The target is a Roadblock/LAMTOR2 domain-containing protein from Aphanomyces, possibly a single domain of it. The binding site is formed by β-strands, their neighbouring loops and a short stretch of helix, and the binder is a helical miniprotein of 73 residues.

Target sequence: MIEADDMAWAMLVKDLKADQGHGPLCAGIVIYDPRGNVVYEEGWFREETSFEAKAAMFAVLADVVLARTHRIDLDGHVFHVVENVYGNLCAVGRRRKMGLISQRFPSGILVAVFRYPYSLQTAVPVVAKLGRRLRS

Starting binder sequence: SRSDEETREYAEESLVYLEDMGISPEAQELAKAVLGSPRLVALLKEFIAKHGGELATAEQLFAEFREDLRRRQ

The predicted pose of the binder on its target:
Amino acid sequence: MIEADDMAWAMLVKDLKADQGHGPLCAGIVIYDPRGNVVYEEGWFREETSFEAKAAMFAVLADVVLARTHRIDLDGHVFHVVENVYGNLCAVGRRRKMGLISQRFPSGILVAVFRYPYSLQTAVPVVAKLGRRLRS
Amino acid sequence: SRSDEETREYAEESLVYLEDMGISPEAQELAKAVLGSPRLVALLKEFIAKHGGELATAEQLFAEFREDLRRRQ
């Protein structure tokens, strides 16, 4: 039974939206359940990506053997996967416009994007901290 | 499928990652060399087709690619 609630997720992800000097750190967030249903989305993921693109992304993210050279195509927004350690993943978008970070946890997958001038060095620790909380 | 253009893009985005994280100067240098050399793009494409699914990070991939180049050269 799904008791998930947009306010509960919004509270959990608030640190991903904290202003780290260039506006909110993450420009978009999507959270999947284990079956690939979107149980929360905001920002860029809600506004700029289709249901079909998010479903295709889930199939890539859910594969724990997921190719280290895989790319993720979200309606023409292409990200190249540059790190994947047990499904905890970083990808870089074309022309340094965006970065994508995902974190797997027992009841789902958390995905966040940020825009430059933020960097993976700034964004990864924040997103990974939430990933660790969701896994604990 | 990996084209030369897609392989070059992978090298570009790998360089962004390596620079953002401040790691692996040797991998950064090799990624830059790939971006300036169609020959190295073609070799990287072949290398990724053979080994890419076994390597967890761009850092590891470029380290192994460097060893592959040494064996060819």
């Amino acid at each position: 039974m799904i008791e998930a609630d947009d306010m509960a997720w919004a509270m959990l992800v608030k640190d991903l939206k904290a202003d780290q000097g260039h506006g909110p750190l993450c420009a978009g967030i999507v959270i999947y359940d284990p079956r690939g249903n979107v149980v929360y989305e905001e920002g860029w993921f809600r506004e700029e990506t289709s249901f079909e693109a998010k479903a295709a992304m889930f199939a890539v993210l859910a594969d724990v053997v997921l190719a280290r050279t895989h790319r993720i195509d979200l309606d023409g927004h292409v990200f190249h996967v540059v790190e994947n350690v047990y499904g905890n993943l970083c990808a870089v978008g074309r022309r340094r416009k965006m970065g994508l970070i995902s974190q797997r946890f027992p009841s789902g997958i958390l995905v966040a994007v940020f825009r430059y001038p933020y960097s993976l060095q700034t964004a990864v620790p924040v997103v990974a901290k939430l990933g660790r909380r969701l896994r604990s | 499928s990996r084209s030369d253009e897609e392989t070059r893009e992978y090298a570009e985005e790998s360089l962004v990652y390596l620079e953002d994280m401040g790691i692996s100067p040797e991998a950064q240098e090799l990624a830059k060399a790939v971006l300036g050399s169609p020959r190295l793009v073609a070799l990287l494409k072949e290398f990724i087709a053979k080994h890419g699914g076994e390597l967890a990070t761009a850092e590891q991939l470029f380290a192994e690619f460097r060893e592959d180049l040494r064996r060819r050269q």

All structures and effects on binding described here are computational predictions, not measurements.

The first variant, E9D, is predicted to be severely damaging. In the starting design, Glu9 on binder helix 1 lies against target His80, hydrogen bonds to it and forms a salt bridge with target Arg94. Aspartate keeps the charge but is a methylene shorter, so it probably cannot reach both partners. The variant has no reliable binding mode and is set aside.

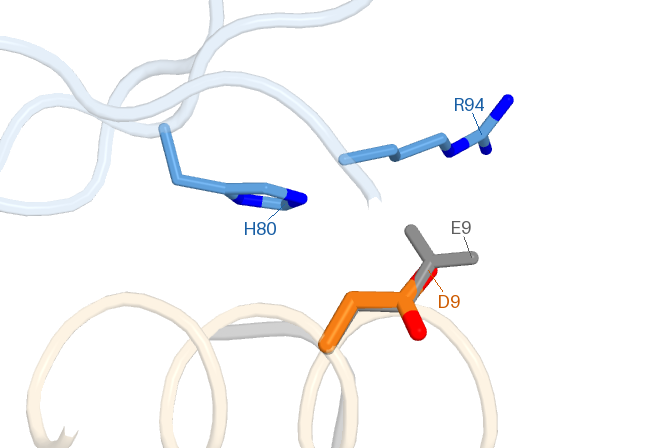
E9D overlaid on the earlier design's pose, with the old side chain in gray, the new one in orange, and target His80 and Arg94 in blue. Each close-up shows one of several predicted models, with close polar atoms joined by dashes; the text goes by what most predictions agree on, which may be fewer bonds.

With D20W and A56E together, predicted binding is much weaker. Binder Asp20, on helix 1, contacts target Tyr116 and Ser119 and hydrogen bonds to Tyr116 and the Leu120 backbone, while binder Ala56, in a loop, makes a backbone hydrogen bond with target Asn84. Tryptophan cannot replace a carboxylate as a hydrogen-bond acceptor, which may explain why no convincing complex forms, although this variant does not separate the two mutations.

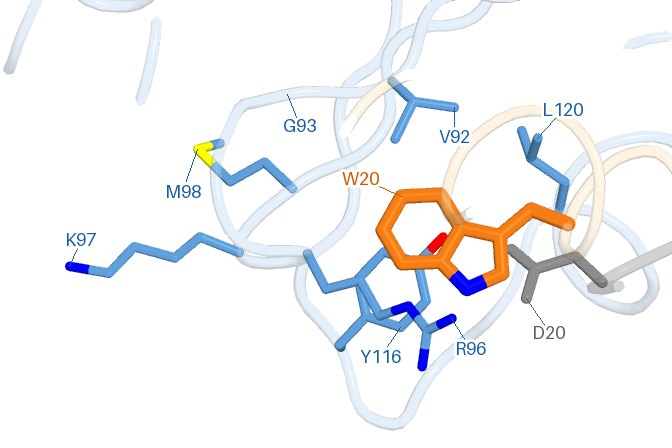
D20W superimposed on the earlier pose, near target Arg96, Tyr116 and Leu120.

Combining Y17K with I48T sharply decreases predicted affinity. The ring of binder Tyr17 rests against target Val82, Glu83 and Leu120, and the residue hydrogen bonds to Glu83. Lysine could in principle pair with that glutamate, but it lacks a broad aromatic face to cover the nonpolar side chains. Binder Ile48, on helix 3, has no persistent target contact, though threonine there might weaken the binder's own fold. Either mutation could be responsible.

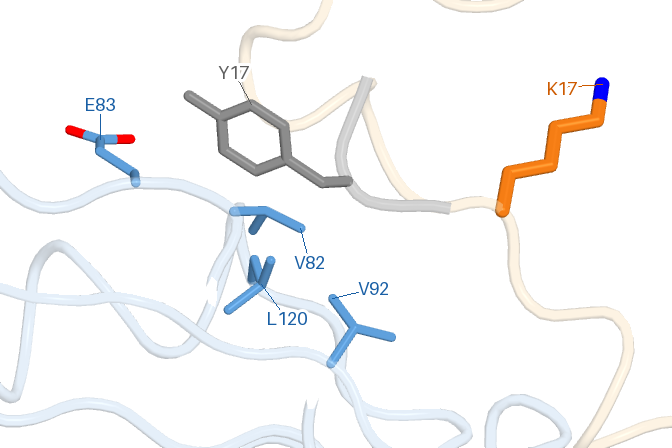
Y17K placed on the earlier pose, with target Val82, Glu83, Val92 and Leu120.

The pair A27L and L55Y is predicted to be advantageous. Binder position 27, on helix 2, makes no lasting contact as either alanine or leucine. In the binder loop, Leu55 only grazes target Arg68, and Tyr55 has no stable partner on the target. The contacts therefore do not explain the gain, and neither mutation can be credited alone. Both are carried forward in the best design so far.

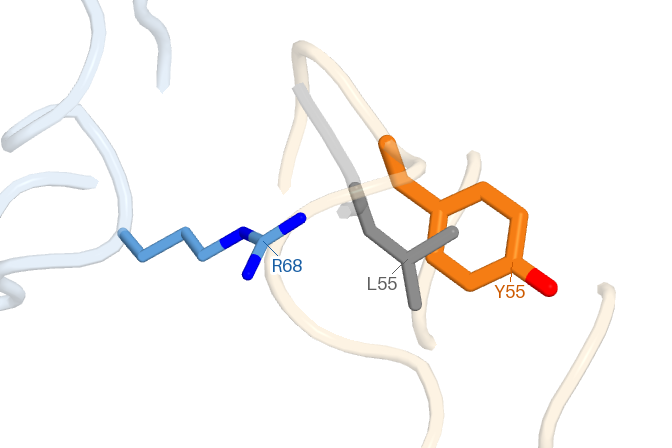
L55Y shown with target Arg68.

On this new background, D20L with A58I is predicted to diminish binding greatly. Binder Asp20 here forms a salt bridge with target Arg96 in addition to its hydrogen bonds, and leucine can supply none of these polar interactions. Binder Ala58, on helix 4, sits against target Val82, with a hydrogen bond joining their backbones. A branched isoleucine may obstruct that close approach, so both changes are plausible causes.

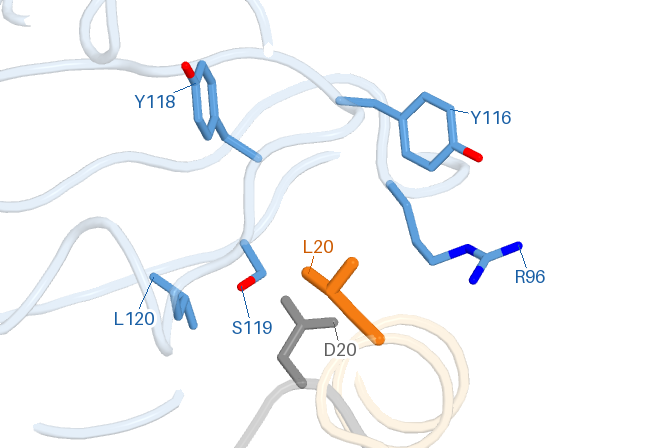
D20L among target Arg96, Tyr116, Tyr118, Ser119 and Leu120.

For D20W alone, the predicted effect is strongly negative. The binder no longer settles into a defined position, which shows that this mutation is harmful without any change at binder position 56. The likely reason is that a bulky, neutral indole gives up the pairing with target Arg96 and the hydrogen bonds to target Tyr116 and the Leu120 backbone.

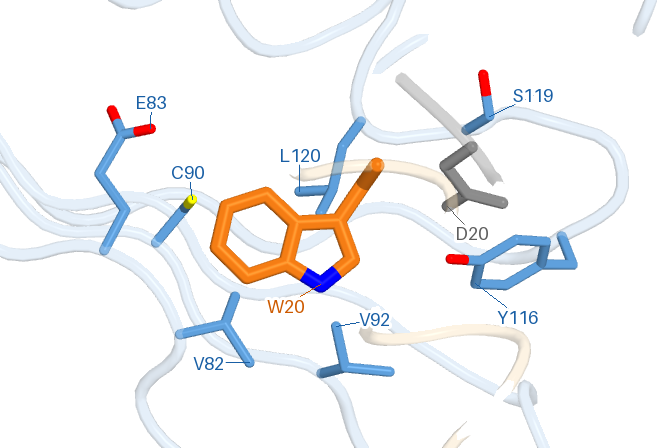
D20W overlaid on the earlier pose, with target residues including Val92, Tyr116, Ser119 and Leu120.

A58V makes predicted binding far weaker. The methyl group of binder Ala58 fits against target Val82 while letting the two main chains hydrogen bond, whereas valine yields no dependable complex. A backbone contact leaves little freedom to adjust the spacing between the chains, so even a modestly larger side chain may be too much.

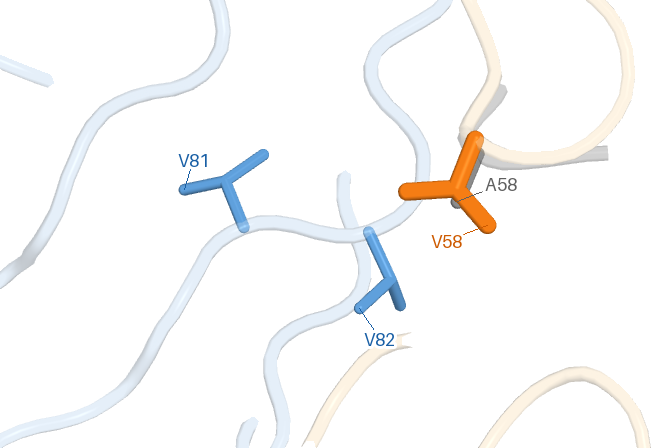
A58V beside target Val81 and Val82.

Predicted affinity decreases steeply with D20S. Serine is small and polar, so excess bulk cannot account for every loss at binder position 20. What serine, leucine and tryptophan all lack is the carboxylate, which appears to be needed to engage target Arg96, Tyr116 and the Leu120 backbone together.

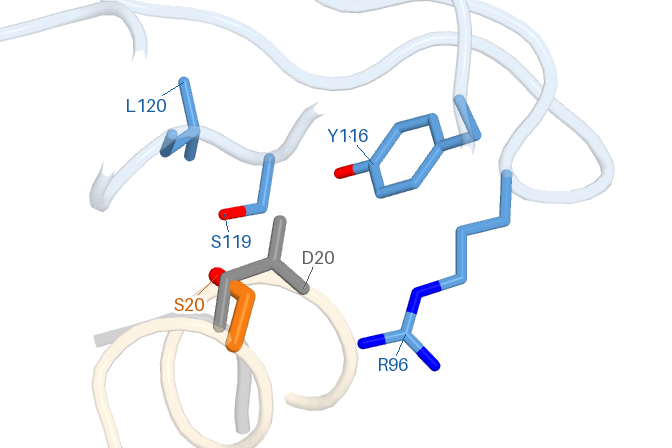
D20S set on the earlier pose, with target Arg96, Tyr116, Ser119 and Leu120.

The E13S variant is predicted to be highly damaging. Binder Glu13, in the middle of helix 1, leans on target His80 and Val92 without forming a salt bridge or hydrogen bond. Its contribution may therefore come from its methylene groups. Serine puts a hydroxyl in their place and is also less favourable in a helix, and either property could underlie the loss of a defined complex.

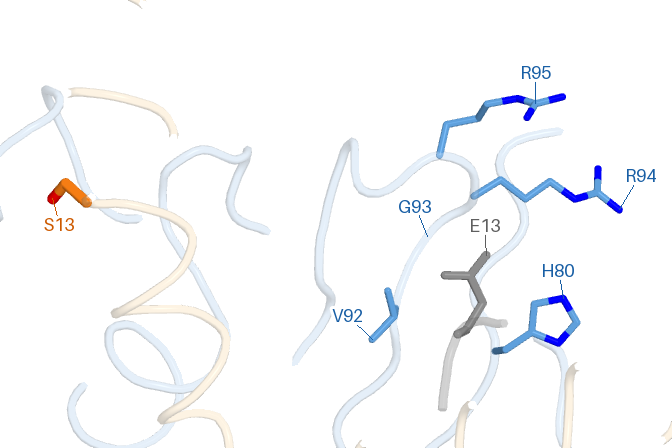
E13S superimposed on the earlier pose, near target His80, Val92 and Arg94.

E6D is predicted to boost binding. Although binder Glu6 pairs with target Arg71 in the starting design, in the best design so far it only brushes target His80. Asp6 forms the salt bridge with Arg71, and one helical turn away binder Tyr10 comes to rest on His80. The shorter side chain may hold its charge in a better position for the arginine. E6D is retained alongside A27L and L55Y.

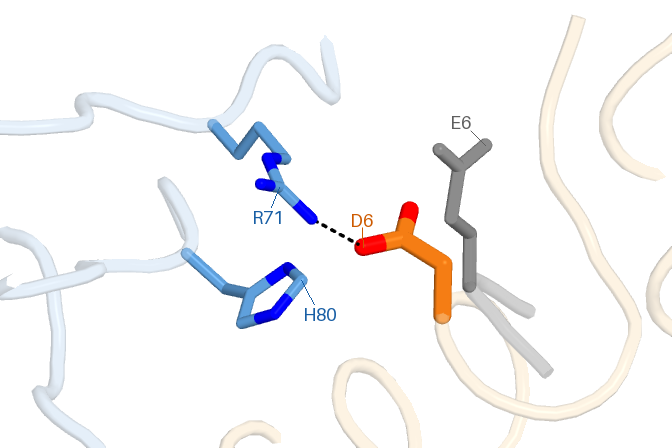
E6D with target Arg71 and His80.

Introducing M21T has a large negative predicted effect. Binder Met21, on helix 1, lies against Leu120 and Gln121 in the target helix. Methionine is long and flexible enough to adapt to such a surface, while the short, branched and more polar threonine probably falls short of it. No clear binding mode emerges, and Met21 is kept.

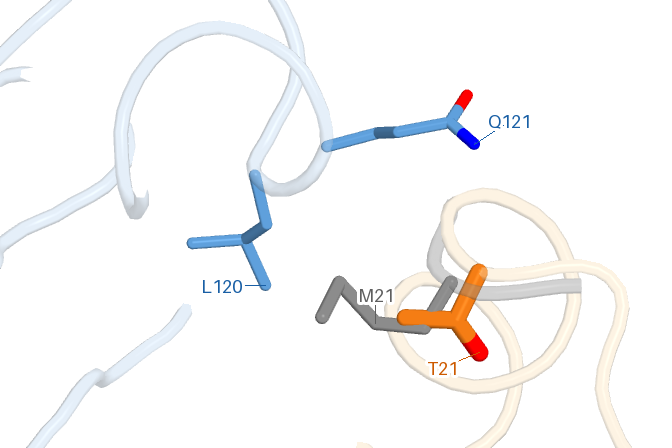
M21T placed on the earlier pose, next to target Leu120 and Gln121.

With Y10H, predicted binding is much weaker. Binder Tyr10 covers part of target His80 in the best design so far, and the histidine variant cannot be placed reliably. A smaller, more polar ring may pack less well there, although an effect on the binder's own structure is also possible.

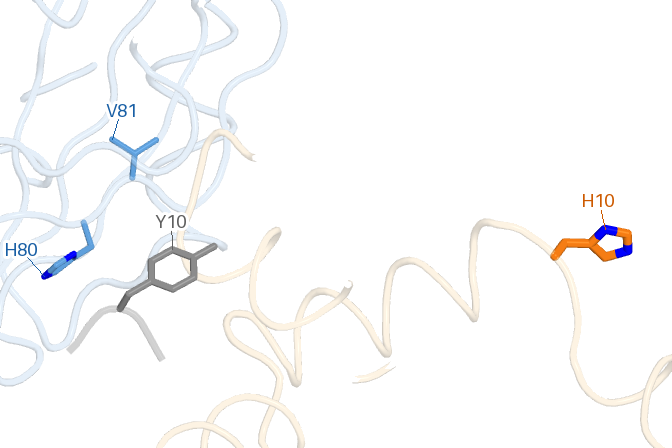
Y10H overlaid on the earlier pose, with target His80 and Val81.

Predicted affinity increases with E13A. Binder Ala13 touches target His80 and Val92 just as the glutamate does, and binder Glu9 now also packs against its salt-bridge partner, target Arg94. A charge is thus unnecessary at position 13. The contrast with serine suggests that small size is not enough, and that the position benefits from nonpolar contact and a good helix former. E13A joins the best design so far.

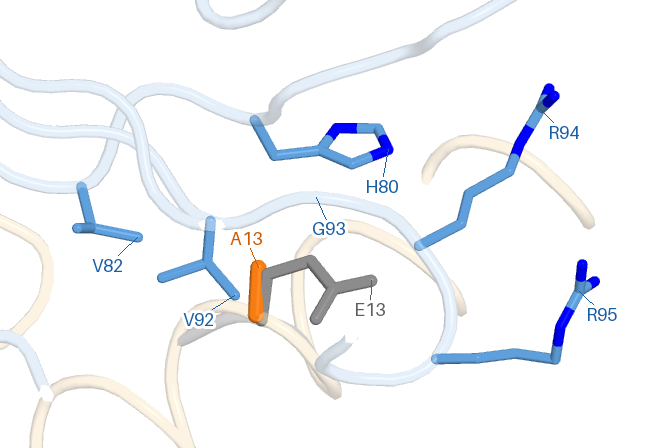
E13A surrounded by target His80, Val82, Val92 and Arg94.

A58Y is predicted to diminish binding substantially. Binder Tyr58 still contacts target Val82, but the backbone hydrogen bond is lost, as is a contact between binder Tyr17 and target Cys90. A salt bridge gained between binder Glu19 and target Arg96 does not compensate. In keeping with the valine result, the larger side chain seems to push the main chains apart, here shifting helix 1 as well.

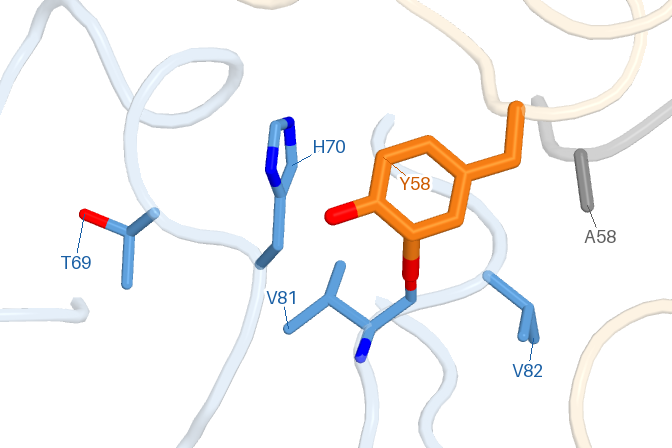
A58Y near target Thr69, His70, Val81 and Val82.

Together, R2E and E9L are predicted to be very damaging. Binder Arg2, in the N-terminal loop, makes only marginal contact with target His70, Arg71 and His80. Binder Glu9 is much more involved, and leucine can reproduce neither its hydrogen bond to His80 nor its salt bridge with target Arg94. That loss would agree with the E9D result, but the charge reversal at position 2 may also contribute.

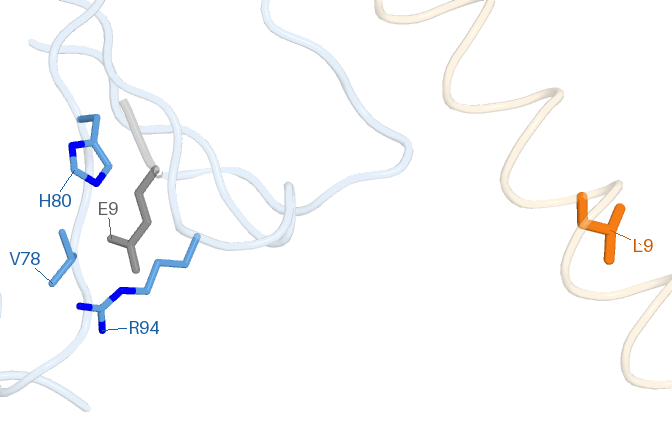
E9L set on the earlier pose, with target Val78, His80 and Arg94.

When Y10H is paired with E12Y, predicted affinity decreases markedly. Both binder residues are peripheral in the best design so far, with Tyr10 skimming target His80 and Val81, and Glu12 just reaching target Arg95. Such light contacts do not readily explain the absence of a credible complex. Y10H is already unfavourable alone on an earlier background, so the effect of E12Y remains unknown.

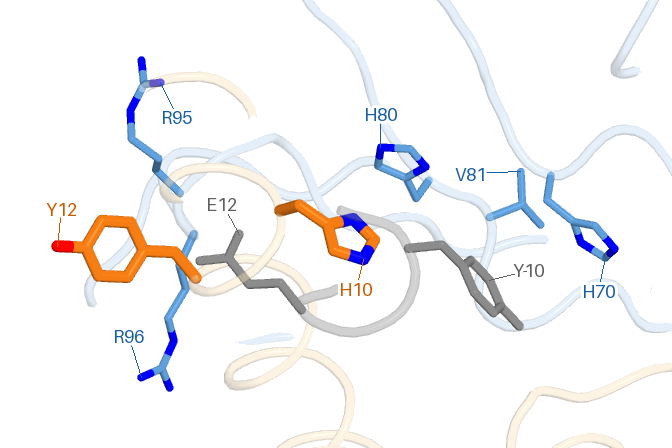
Y10H and E12Y superimposed on the earlier pose, near target His80, Val81, Arg95 and Arg96.

The combination of G53A and A56L is predicted to be tolerated, with essentially no change. Binder Gly53, on helix 3, lightly touches target Ala67 and Arg68, and alanine remains at the fringe of Arg68. Binder Leu56 preserves the hydrogen bond to target Asn84, presumably because that bond involves only main-chain atoms. Neither mutation is adopted.

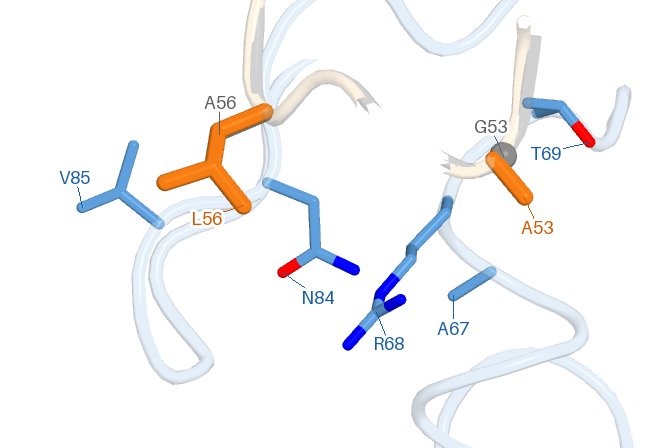
A56L and G53A with target Ala67, Arg68, Asn84 and Val85.

For A56E alone, the predicted effect is about neutral. Binder Glu56 keeps the backbone hydrogen bond to target Asn84 and adds contact with target Val85, without evident benefit. This tolerance supports the view that D20W drives the loss when the two are combined. Ala56 stays in place.

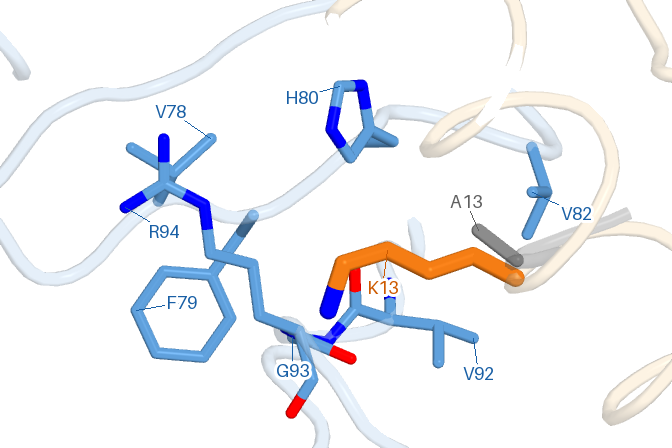
A13K overlaid on the earlier pose, among target His80, Val82, Val92 and Arg94.



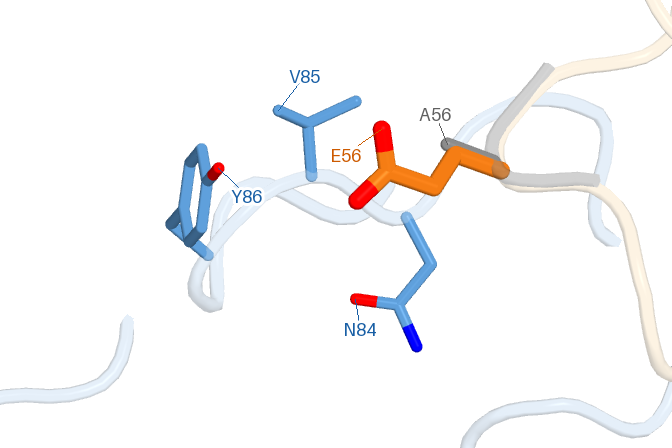
A56E beside target Asn84, Val85 and Tyr86.

One further variant belongs earlier in this series, directly before G53A with A56L, and is made from the same best design so far: A13K, for which predicted binding is far weaker. Binder Ala13 fits against target His80 and Val92, and lysine gives no well-defined complex. Since glutamate is accommodated here, length alone is an unlikely cause, and a positive charge close to target Arg94 may be the problem.

The best design overall carries E6D, E13A, A27L and L55Y. Its predicted binding is much stronger than that of the starting design, and its interface is modelled with confidence.

Final binder sequence: SRSDEDTREYAEASLVYLEDMGISPELQELAKAVLGSPRLVALLKEFIAKHGGEYATAEQLFAEFREDLRRRQ

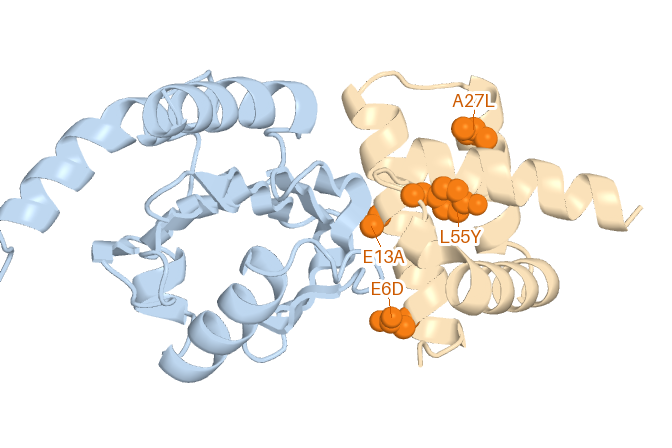
The final complex, with the target in pale blue, the binder in pale orange and the side chains that differ from the start as orange spheres.

The predictions favour a binder whose first helix presents a largely nonpolar centre flanked by precisely placed acidic groups. Binder Asp6 pairs with target Arg71, binder Glu9 with target His80 and Arg94, and binder Asp20 with target Arg96, Tyr116 and the Leu120 backbone. Length matters as well as charge, since aspartate is preferred at position 6 and glutamate at position 9. In the centre, binder Ala13 suits the surface of target His80 and Val92, where serine and lysine are disfavoured. Binder Tyr17 and Met21 cover target Leu120 and its surroundings and are best retained, as is Tyr10, while binder Val16 also makes contact but is untested.

A second anchor comes from the main chain of binder residues 56 and 58, which hydrogen bonds to that of target Asn84 and Val82. Position 56 accepts nonpolar or acidic side chains, whereas position 58 favours alanine over every larger residue tried. The main changes to avoid, according to the predictions, are removing or shortening the acid at binder position 9, removing it at 20, placing a hydroxyl or positive charge at 13, and adding bulk at 58.